# Design review: an antibody Fv against a Tail Collar domain protein

Target, a Tail Collar domain protein from Eubacteriales: METMLGEIELFPFTFVPRGWLLCNGQLLSIAQNQALYSLLRNSYGGDGRTTFALPNLLGTEPIPNTKFYIAIQGFYPTQG

Starting Fv: VH: QVQLKESGPGLVAPSQSLSITCTVSGFFSLIRVDSWIRQPPGKGLEWLGVILNPINIIYNSAFLSRLSISKDNSKSQVFLKMNSLQTDDTAIYYCVRFIAVGKYVWGAGTTVTVSS VL: DVLMTQTPLSLPVSLGDQASISCRSSQSLLTSDGNNYLEWYLQKPGQSPQLLIYKASNRVSGVPDRFSGSGSGTDFTLKINRVEAEDLGLYYCFQISPSSFTFGGGTKLEIK

In silico complex, binder last:
Amino acid sequence: METMLGEIELFPFTFVPRGWLLCNGQLLSIAQNQALYSLLRNSYGGDGRTTFALPNLLGTEPIPNTKFYIAIQGFYPTQG
Amino acid sequence: QVQLKESGPGLVAPSQSLSITCTVSGFFSLIRVDSWIRQPPGKGLEWLGVILNPINIIYNSAFLSRLSISKDNSKSQVFLKMNSLQTDDTAIYYCVRFIAVGKYVWGAGTTVTVSS
Amino acid sequence: DVLMTQTPLSLPVSLGDQASISCRSSQSLLTSDGNNYLEWYLQKPGQSPQLLIYKASNRVSGVPDRFSGSGSGTDFTLKINRVEAEDLGLYYCFQISPSSFTFGGGTKLEIK
Repeated sequence: METMLGEIELFPFTFVPRGWLLCNGQLLSIAQNQALYSLLRNSYGGDGRTTFALPNLLGTEPIPNTKFYIAIQGFYPTQG
Repeated sequence: QVQLKESGPGLVAPSQSLSITCTVSGFFSLIRVDSWIRQPPGKGLEWLGVILNPINIIYNSAFLSRLSISKDNSKSQVFLKMNSLQTDDTAIYYCVRFIAVGKYVWGAGTTVTVSS
Repeated sequence: DVLMTQTPLSLPVSLGDQASISCRSSQSLLTSDGNNYLEWYLQKPGQSPQLLIYKASNRVSGVPDRFSGSGSGTDFTLKINRVEAEDLGLYYCFQISPSSFTFGGGTKLEIK
């Protein structure tokens, strides 16, 4: 099953697959993440010129011993 | 707003397999943690499983040998397959999506009757 | 697997009464993050279940403040101050652990 860029999935905290980042509100370079930026913009922070933020989902997990991660690689989702 | 709709066979003969598709509509749900829950007639709720991501699924141990949950994010679909149905598998089957802390969306449910 | 014992099975009340429903788990639901992963649901006749309380004590937005959840570890309580007709129905606790998820057996809140 191909990963969709920008999808957010729940993982056990001891397992982080390649191509995913923790949803902890971290700033990313727009220049290095243009496709992901086109999906998120600066809705979660960053200056929207050189940086944008990932969502901060720490503490929102519905299941113990898990964290939310966002795919930074994968198939670009079609709208709708 | 996010909406979930279950689509299943309605009537299934004993010993056959059940397949239900949950189609998720509504724009902009990045979070895709989905559960299947059922309710037999006149009885309580029974959790079947949750899919955290395509490779991590937690099943109710009572169903582990005959239940499979999967998803296709590109089609916004979540799947339930249950083998070896018996009459006590008659129930309303719900899909449920976690979309935010304290916020779940339930489908309307689909009734599955197991009868000869 | 974590067993959930929910009591009482039936709770007849008069409108305006205080109601209290108990759930006890076979294992502690308190995790290292300081949360108890326990939820309370109400299922009104003919409807899908509705979440009332998450993580033992957090009331969902829009749920009246006459509902309160409390407890930690293995013992949990849902209280309803001054029961109203719209509160009648089936109540369930639901535990969430890394290895299993379990509904309690349910409590029917009904008119005496």

The site had two main parts. Heavy-chain CDR-H1 and CDR-H2 made backbone hydrogen bonds to I8 and L10 on a target strand, beside its acidic E7 and E9. CDR-H3 and the light chain gathered around the target's G59–P64 loop.

Nothing was measured: all structures and outcomes here are computed predictions. Numbering is sequential along each chain, and residues without a chain label belong to the target. Each candidate was built on, and compared with, the best design so far.

## Heavy-chain I31K and light-chain S97D

Consider heavy-chain I31K with light-chain S97D, which was predicted to worsen binding. In CDR-H1, the isoleucine had packed against I8, L57 and F68. Lysine lost I8, and neighboring heavy-chain R32 lost its backbone hydrogen bond to that residue. The aspartate only grazed P64, as serine had. A charge probably suited the hydrophobic patch poorly.

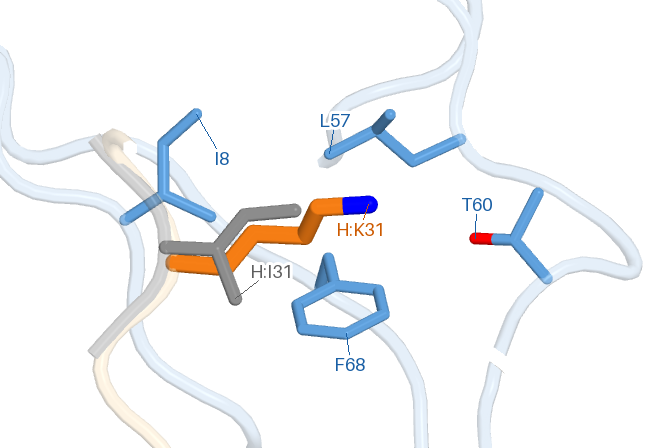
Heavy-chain I31K near I8, L57 and F68, with the old side chain gray, the new one orange and target residues blue. Here and below, any dashes link polar atoms that lie close in one sampled model; some don't hold up in repeat predictions, and the text doesn't count them.

## Heavy-chain L30I/N53H

Introducing heavy-chain L30I/N53H decreased predicted affinity. The isoleucine kept leucine's contacts with I8. In CDR-H2, histidine added packing on M1 and W20 but lacked asparagine's hydrogen bond to the L10 backbone. Heavy-chain L52 also lost its bond to L10, and the extra packing apparently did not compensate.

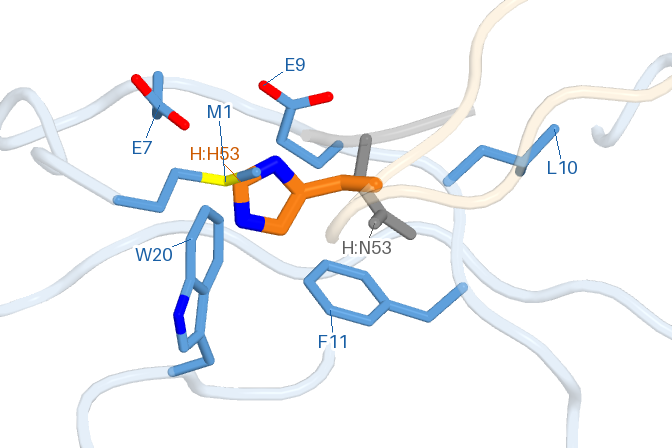
Heavy-chain N53H with M1, E9, L10, F11 and W20.

## Heavy-chain N53R and light-chain Y37H

Heavy-chain N53R with light-chain Y37H seemed to diminish modelled affinity sharply. The pose shifted. Arginine formed salt bridges with E7 and E9, but both hydrogen bonds to L10 disappeared. In CDR-L1, tyrosine had lain against P62, I63 and P64, whereas histidine merely brushed T14.

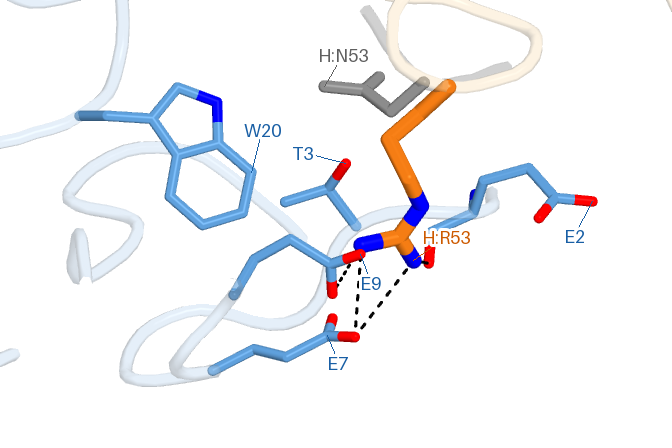
Heavy-chain N53R near E2, E7 and E9, with the old binder laid onto the new pose.

## Heavy-chain F98D and light-chain Y37W

Heavy-chain F98D with light-chain Y37W left predicted binding about the same, and the pair was not kept. Tryptophan covered P62, I63 and P64 as tyrosine had, consistent with a broad ring suiting prolines. In CDR-H3, aspartate retained phenylalanine's contact with P62 but lost F68. A new backbone hydrogen bond from heavy-chain V101 to T60 may have offset that.

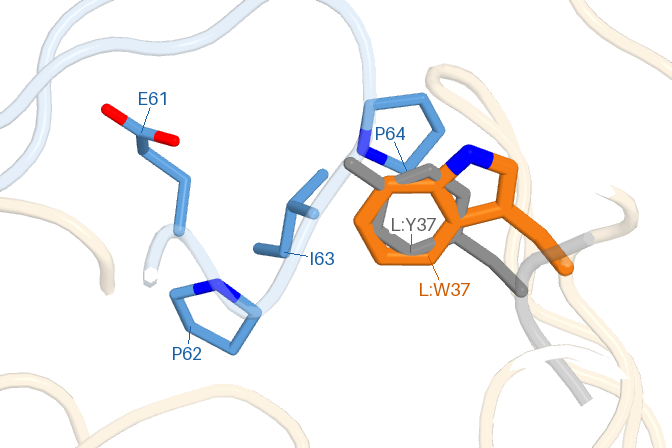
Light-chain Y37W beside P62, I63 and P64.

## Light-chain Y37F/K55E

Introducing light-chain Y37F/K55E greatly decreased predicted affinity. No reliable pose emerged, so the new contacts were unknown. The CDR-L2 lysine had hydrogen-bonded to the G59 and E61 backbone. Glutamate cannot donate such bonds and might be repelled by E61, although the loss of tyrosine's hydroxyl could also have mattered.

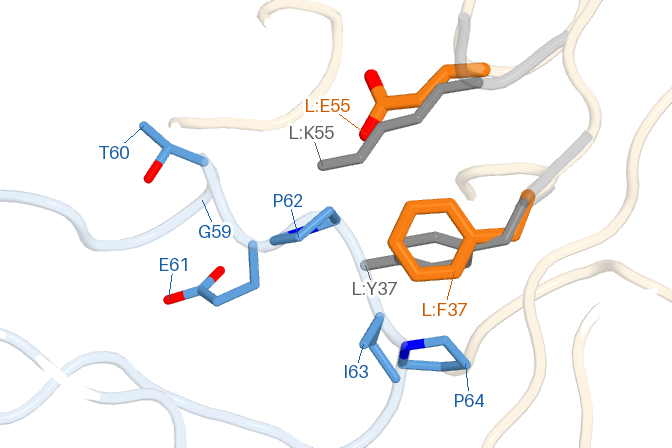
Light-chain Y37F/K55E laid onto the earlier design's pose, beside the G59–P64 loop.

## Heavy-chain L52Y/V101P

Heavy-chain L52Y/V101P seemed to leave modelled affinity intact, and the starting design stayed in place. Tyrosine preserved leucine's backbone bond to L10 and its packing on L10 and I63. Proline rested on T60 as valine had. Both positions apparently accepted a different shape that did the same job.

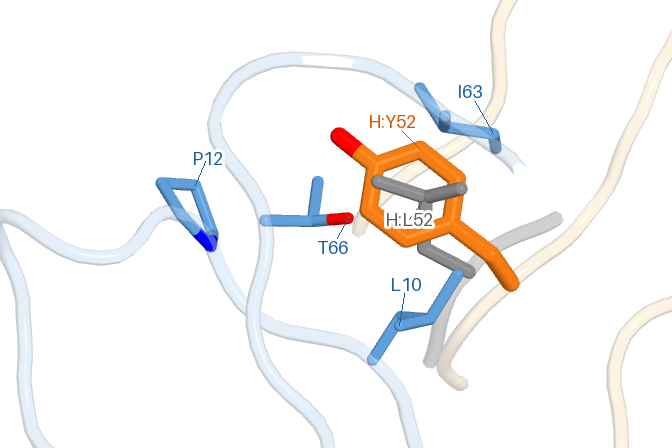
Heavy-chain L52Y with L10, P12 and I63.

## Heavy-chain F98V and light-chain I96F

Consider heavy-chain F98V with light-chain I96F, which was predicted to worsen binding severely. Valine kept P62 and lost F68, but so had aspartate without an overall penalty. In CDR-L3, phenylalanine touched P64 as well as I63, while heavy-chain R32 lost its bond to I8. The larger ring may have disturbed the fit, though the contacts did not explain so large a drop.

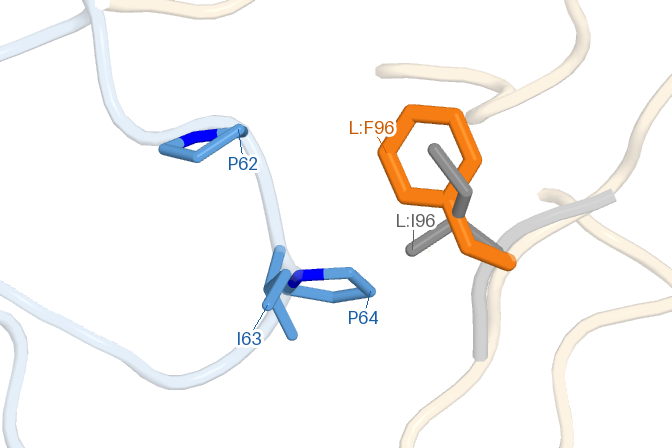
Light-chain I96F against P62, I63 and P64.

## Heavy-chain L30Y/N56G

Introducing heavy-chain L30Y/N56G left predicted affinity essentially unchanged, and neither swap was carried forward. Tyrosine maintained both the packing and the backbone bond at I8. Glycine gave up asparagine's contact with P12, suggesting that this contact had contributed little.

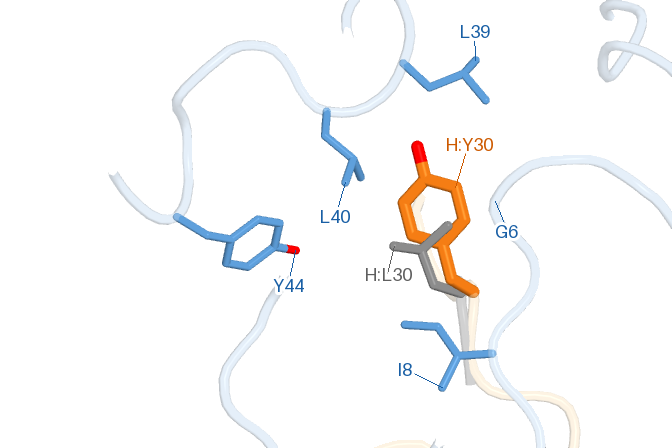
Heavy-chain L30Y near G6, I8, L40 and Y44.

## Heavy-chain V101L and light-chain Y37P

Heavy-chain V101L with light-chain Y37P seemed to diminish modelled affinity greatly. The pose moved, taking the leucine to P12 and T14, whereas valine had touched T60. Proline made none of tyrosine's contacts with P62–P64, and light-chain K55 lost both its hydrogen bonds. Removing the ring probably helped release the target loop.

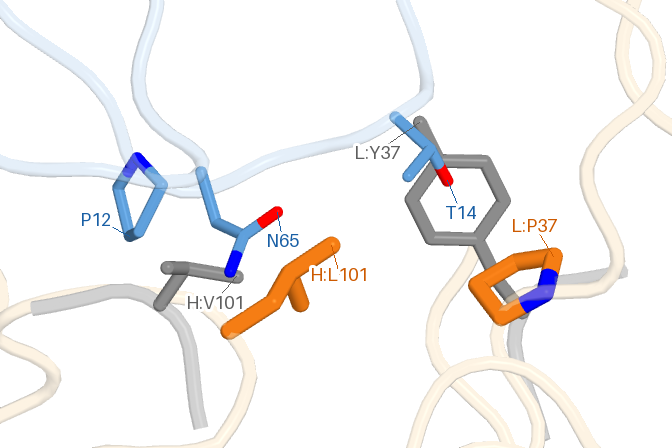
Light-chain Y37P and heavy-chain V101L near P12, T14 and N65, with the old binder laid onto the new pose.

## Heavy-chain I31L/N53R

Consider heavy-chain I31L/N53R, which was expected to weaken binding. Leucine held I8 and F68 but not L57, a contact that neutral candidates had also lost. Arginine packed on E9 and F11, this time without salt bridges. Both hydrogen bonds to L10 vanished again, making the asparagine's removal the likelier cause.

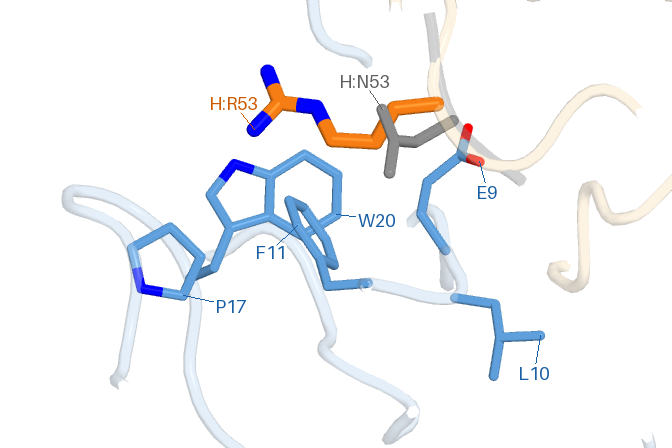
Heavy-chain N53R with E9, L10 and F11.

## Heavy-chain V50L/L52A

Introducing heavy-chain V50L/L52A lowered predicted affinity. The new leucine still touched I63, but alanine lost the old leucine's packing on L10 and I63, along with its backbone bond. Heavy-chain R32 lost its bond to I8, and framework heavy-chain K71 its salt bridge to E9. Despite new contacts nearby, a side chain this small seemed unable to seat the strand.

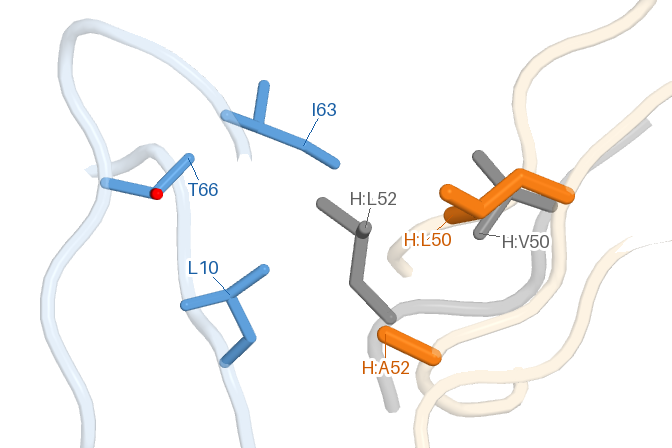
Heavy-chain V50L/L52A with L10, I63 and T66.

## Heavy-chain L30Y and light-chain I96G

Heavy-chain L30Y with light-chain I96G seemed to diminish modelled affinity. Tyrosine kept the I8 contacts and added G6, while glycine gave up isoleucine's packing on I63. Since the tyrosine had appeared in a neutral candidate, the lost hydrophobic contact was the more plausible cost.

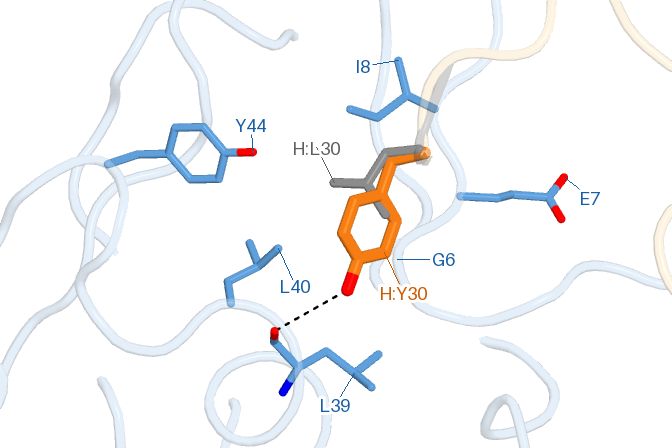
Heavy-chain L30Y near G6, I8, L40 and Y44.

## Heavy-chain N56H and light-chain V60A

Consider heavy-chain N56H with light-chain V60A, which was predicted to improve binding greatly. Histidine kept asparagine's contact with P12 and also reached F15, plausibly because its flat ring packed well against both. Light-chain position 60 had no stable target contact before or after, although an indirect effect could not be excluded. This candidate became the best design so far.

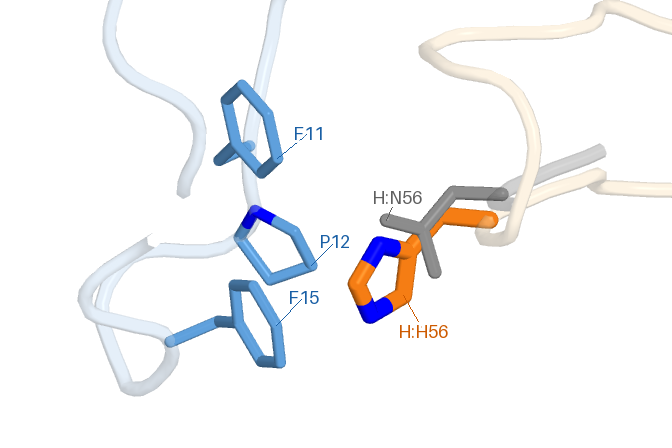
Heavy-chain N56H with F11, P12 and F15.

## Heavy-chain H56W and light-chain K55T

Introducing heavy-chain H56W with light-chain K55T decreased predicted affinity. Tryptophan kept P12 but traded F15 for F11 and T66, so a larger ring did not simply extend histidine's contacts. The shorter threonine lost lysine's hydrogen bonds to G59 and E61. Either change could have been responsible.

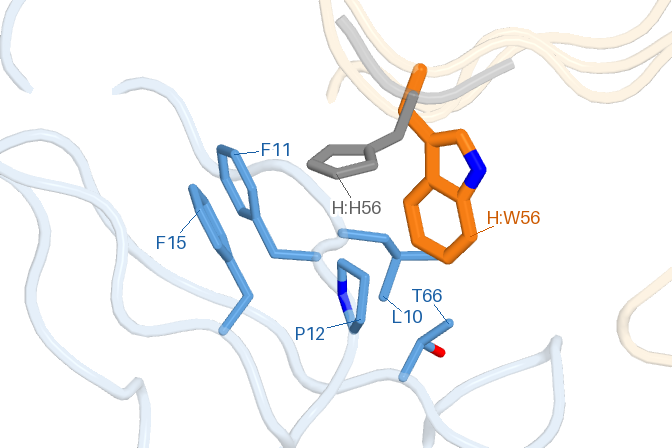
Heavy-chain H56W with F11, P12, F15 and T66.

## Heavy-chain N53H/P54E

Heavy-chain N53H/P54E seemed to weaken modelled binding. Histidine again gained W20 while both bonds to L10 were lost. Proline had packed on M1, whereas glutamate only skimmed M1 and E2, and its charge was probably unwelcome on this acidic surface.

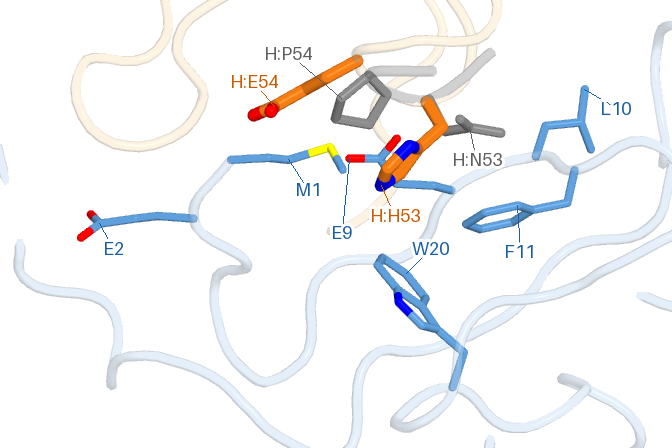
Heavy-chain N53H/P54E near M1, E2, E9, L10 and W20.

## Heavy-chain L30V and light-chain S97I

Consider heavy-chain L30V with light-chain S97I, which was predicted to worsen binding. Valine still packed on I8 but lost the backbone bond that leucine, isoleucine and tyrosine had all supported, perhaps because it was too short to position the loop. The light-chain isoleucine lost serine's marginal contact with P64.

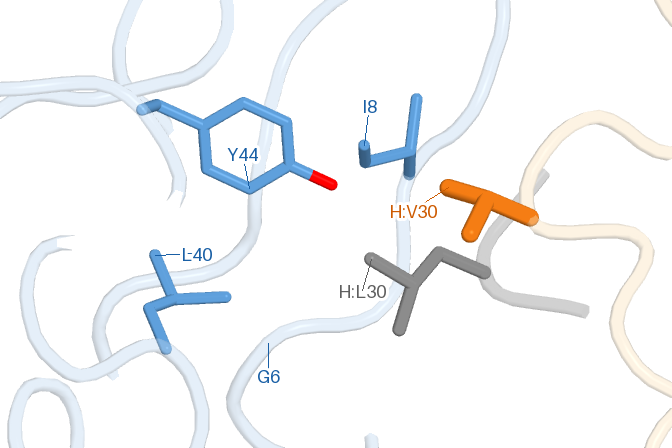
Heavy-chain L30V near G6, I8, L40 and Y44.

## Heavy-chain P54K/V101P

Introducing heavy-chain P54K/V101P increased predicted affinity, and this became the best design so far. Lysine exchanged proline's packing on M1 for a hydrogen bond to the E2 backbone and a salt bridge with E7, leaving the L10 bonds intact. The new proline touched T60, as valine had. Charge complementarity was the likelier source of the gain, though the lysine was never tested alone.

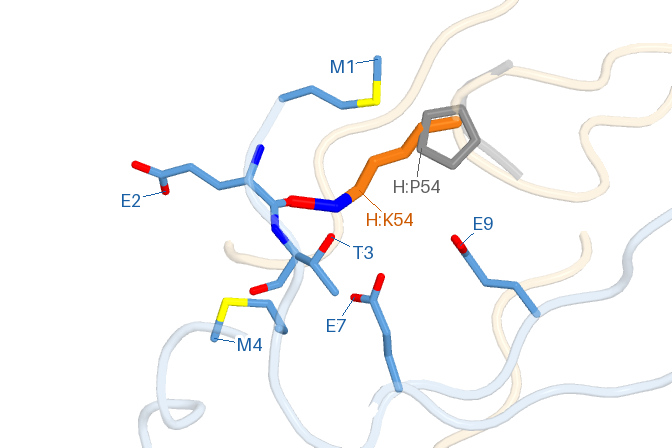
Heavy-chain P54K with M1, E2, E7 and E9.

## Heavy-chain N53K and light-chain Y37I

Heavy-chain N53K with light-chain Y37I seemed to diminish modelled affinity steeply. Lysine retained only F11, both L10 bonds disappeared, and heavy-chain H56 lost F15. Isoleucine made only glancing contact with the loop that tyrosine had covered. Both parts of the site appeared to suffer, despite new packing elsewhere.

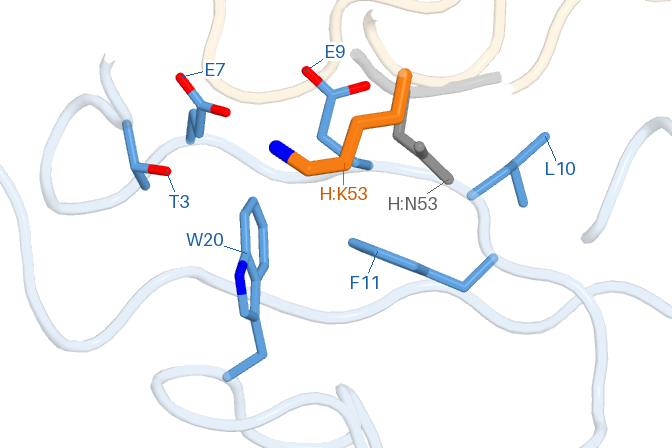
Heavy-chain N53K with E7, E9, L10 and F11.

## What the target wants

The best design overall carried heavy-chain P54K/N56H/V101P and light-chain V60A. It was predicted to bind far better than the start, with a confidently modelled interface.

Final Fv: VH: QVQLKESGPGLVAPSQSLSITCTVSGFFSLIRVDSWIRQPPGKGLEWLGVILNKIHIIYNSAFLSRLSISKDNSKSQVFLKMNSLQTDDTAIYYCVRFIAPGKYVWGAGTTVTVSS VL: DVLMTQTPLSLPVSLGDQASISCRSSQSLLTSDGNNYLEWYLQKPGQSPQLLIYKASNRASGVPDRFSGSGSGTDFTLKINRVEAEDLGLYYCFQISPSSFTFGGGTKLEIK

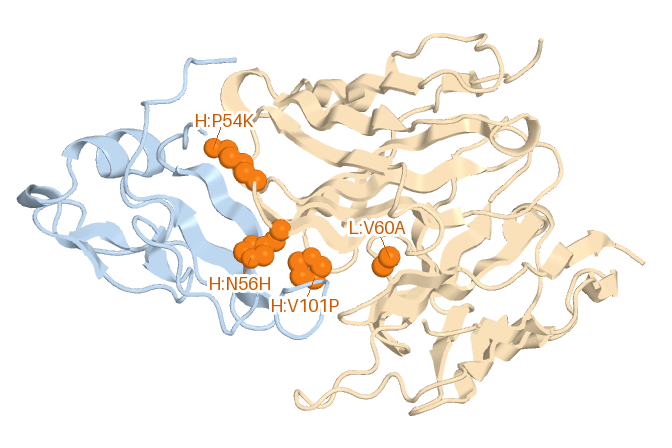
The final complex, with the target pale blue, the binder pale orange and side chains that differ from the start as orange spheres.

Along the target strand, the predictions favored preserving the backbone bonds from heavy-chain positions 30 and 32 to I8, and from 52 and 53 to L10. That meant leucine or tyrosine at heavy-chain 30 and 52, hydrophobic isoleucine at 31 and asparagine at 53. Every replacement of that asparagine lost both L10 bonds. Positive charge fitted better at heavy-chain 54, where lysine reached E7 while heavy-chain K71 paired with E9. Histidine at heavy-chain 56 covered P12 and F15.

Around the target loop, the predictions favored tyrosine or tryptophan at light-chain 37, lysine at light-chain 55 for the G59 and E61 backbone, and isoleucine at light-chain 96 against I63. Heavy-chain 101 accepted valine or proline.

They argued against enlarging heavy-chain N53, cutting back the hydrophobic side chains that met I8, L10 and I63, placing glutamate near the target's acidic residues, and stripping the broad ring from P62–P64. Because every swap came with a partner, these preferences remained inferences.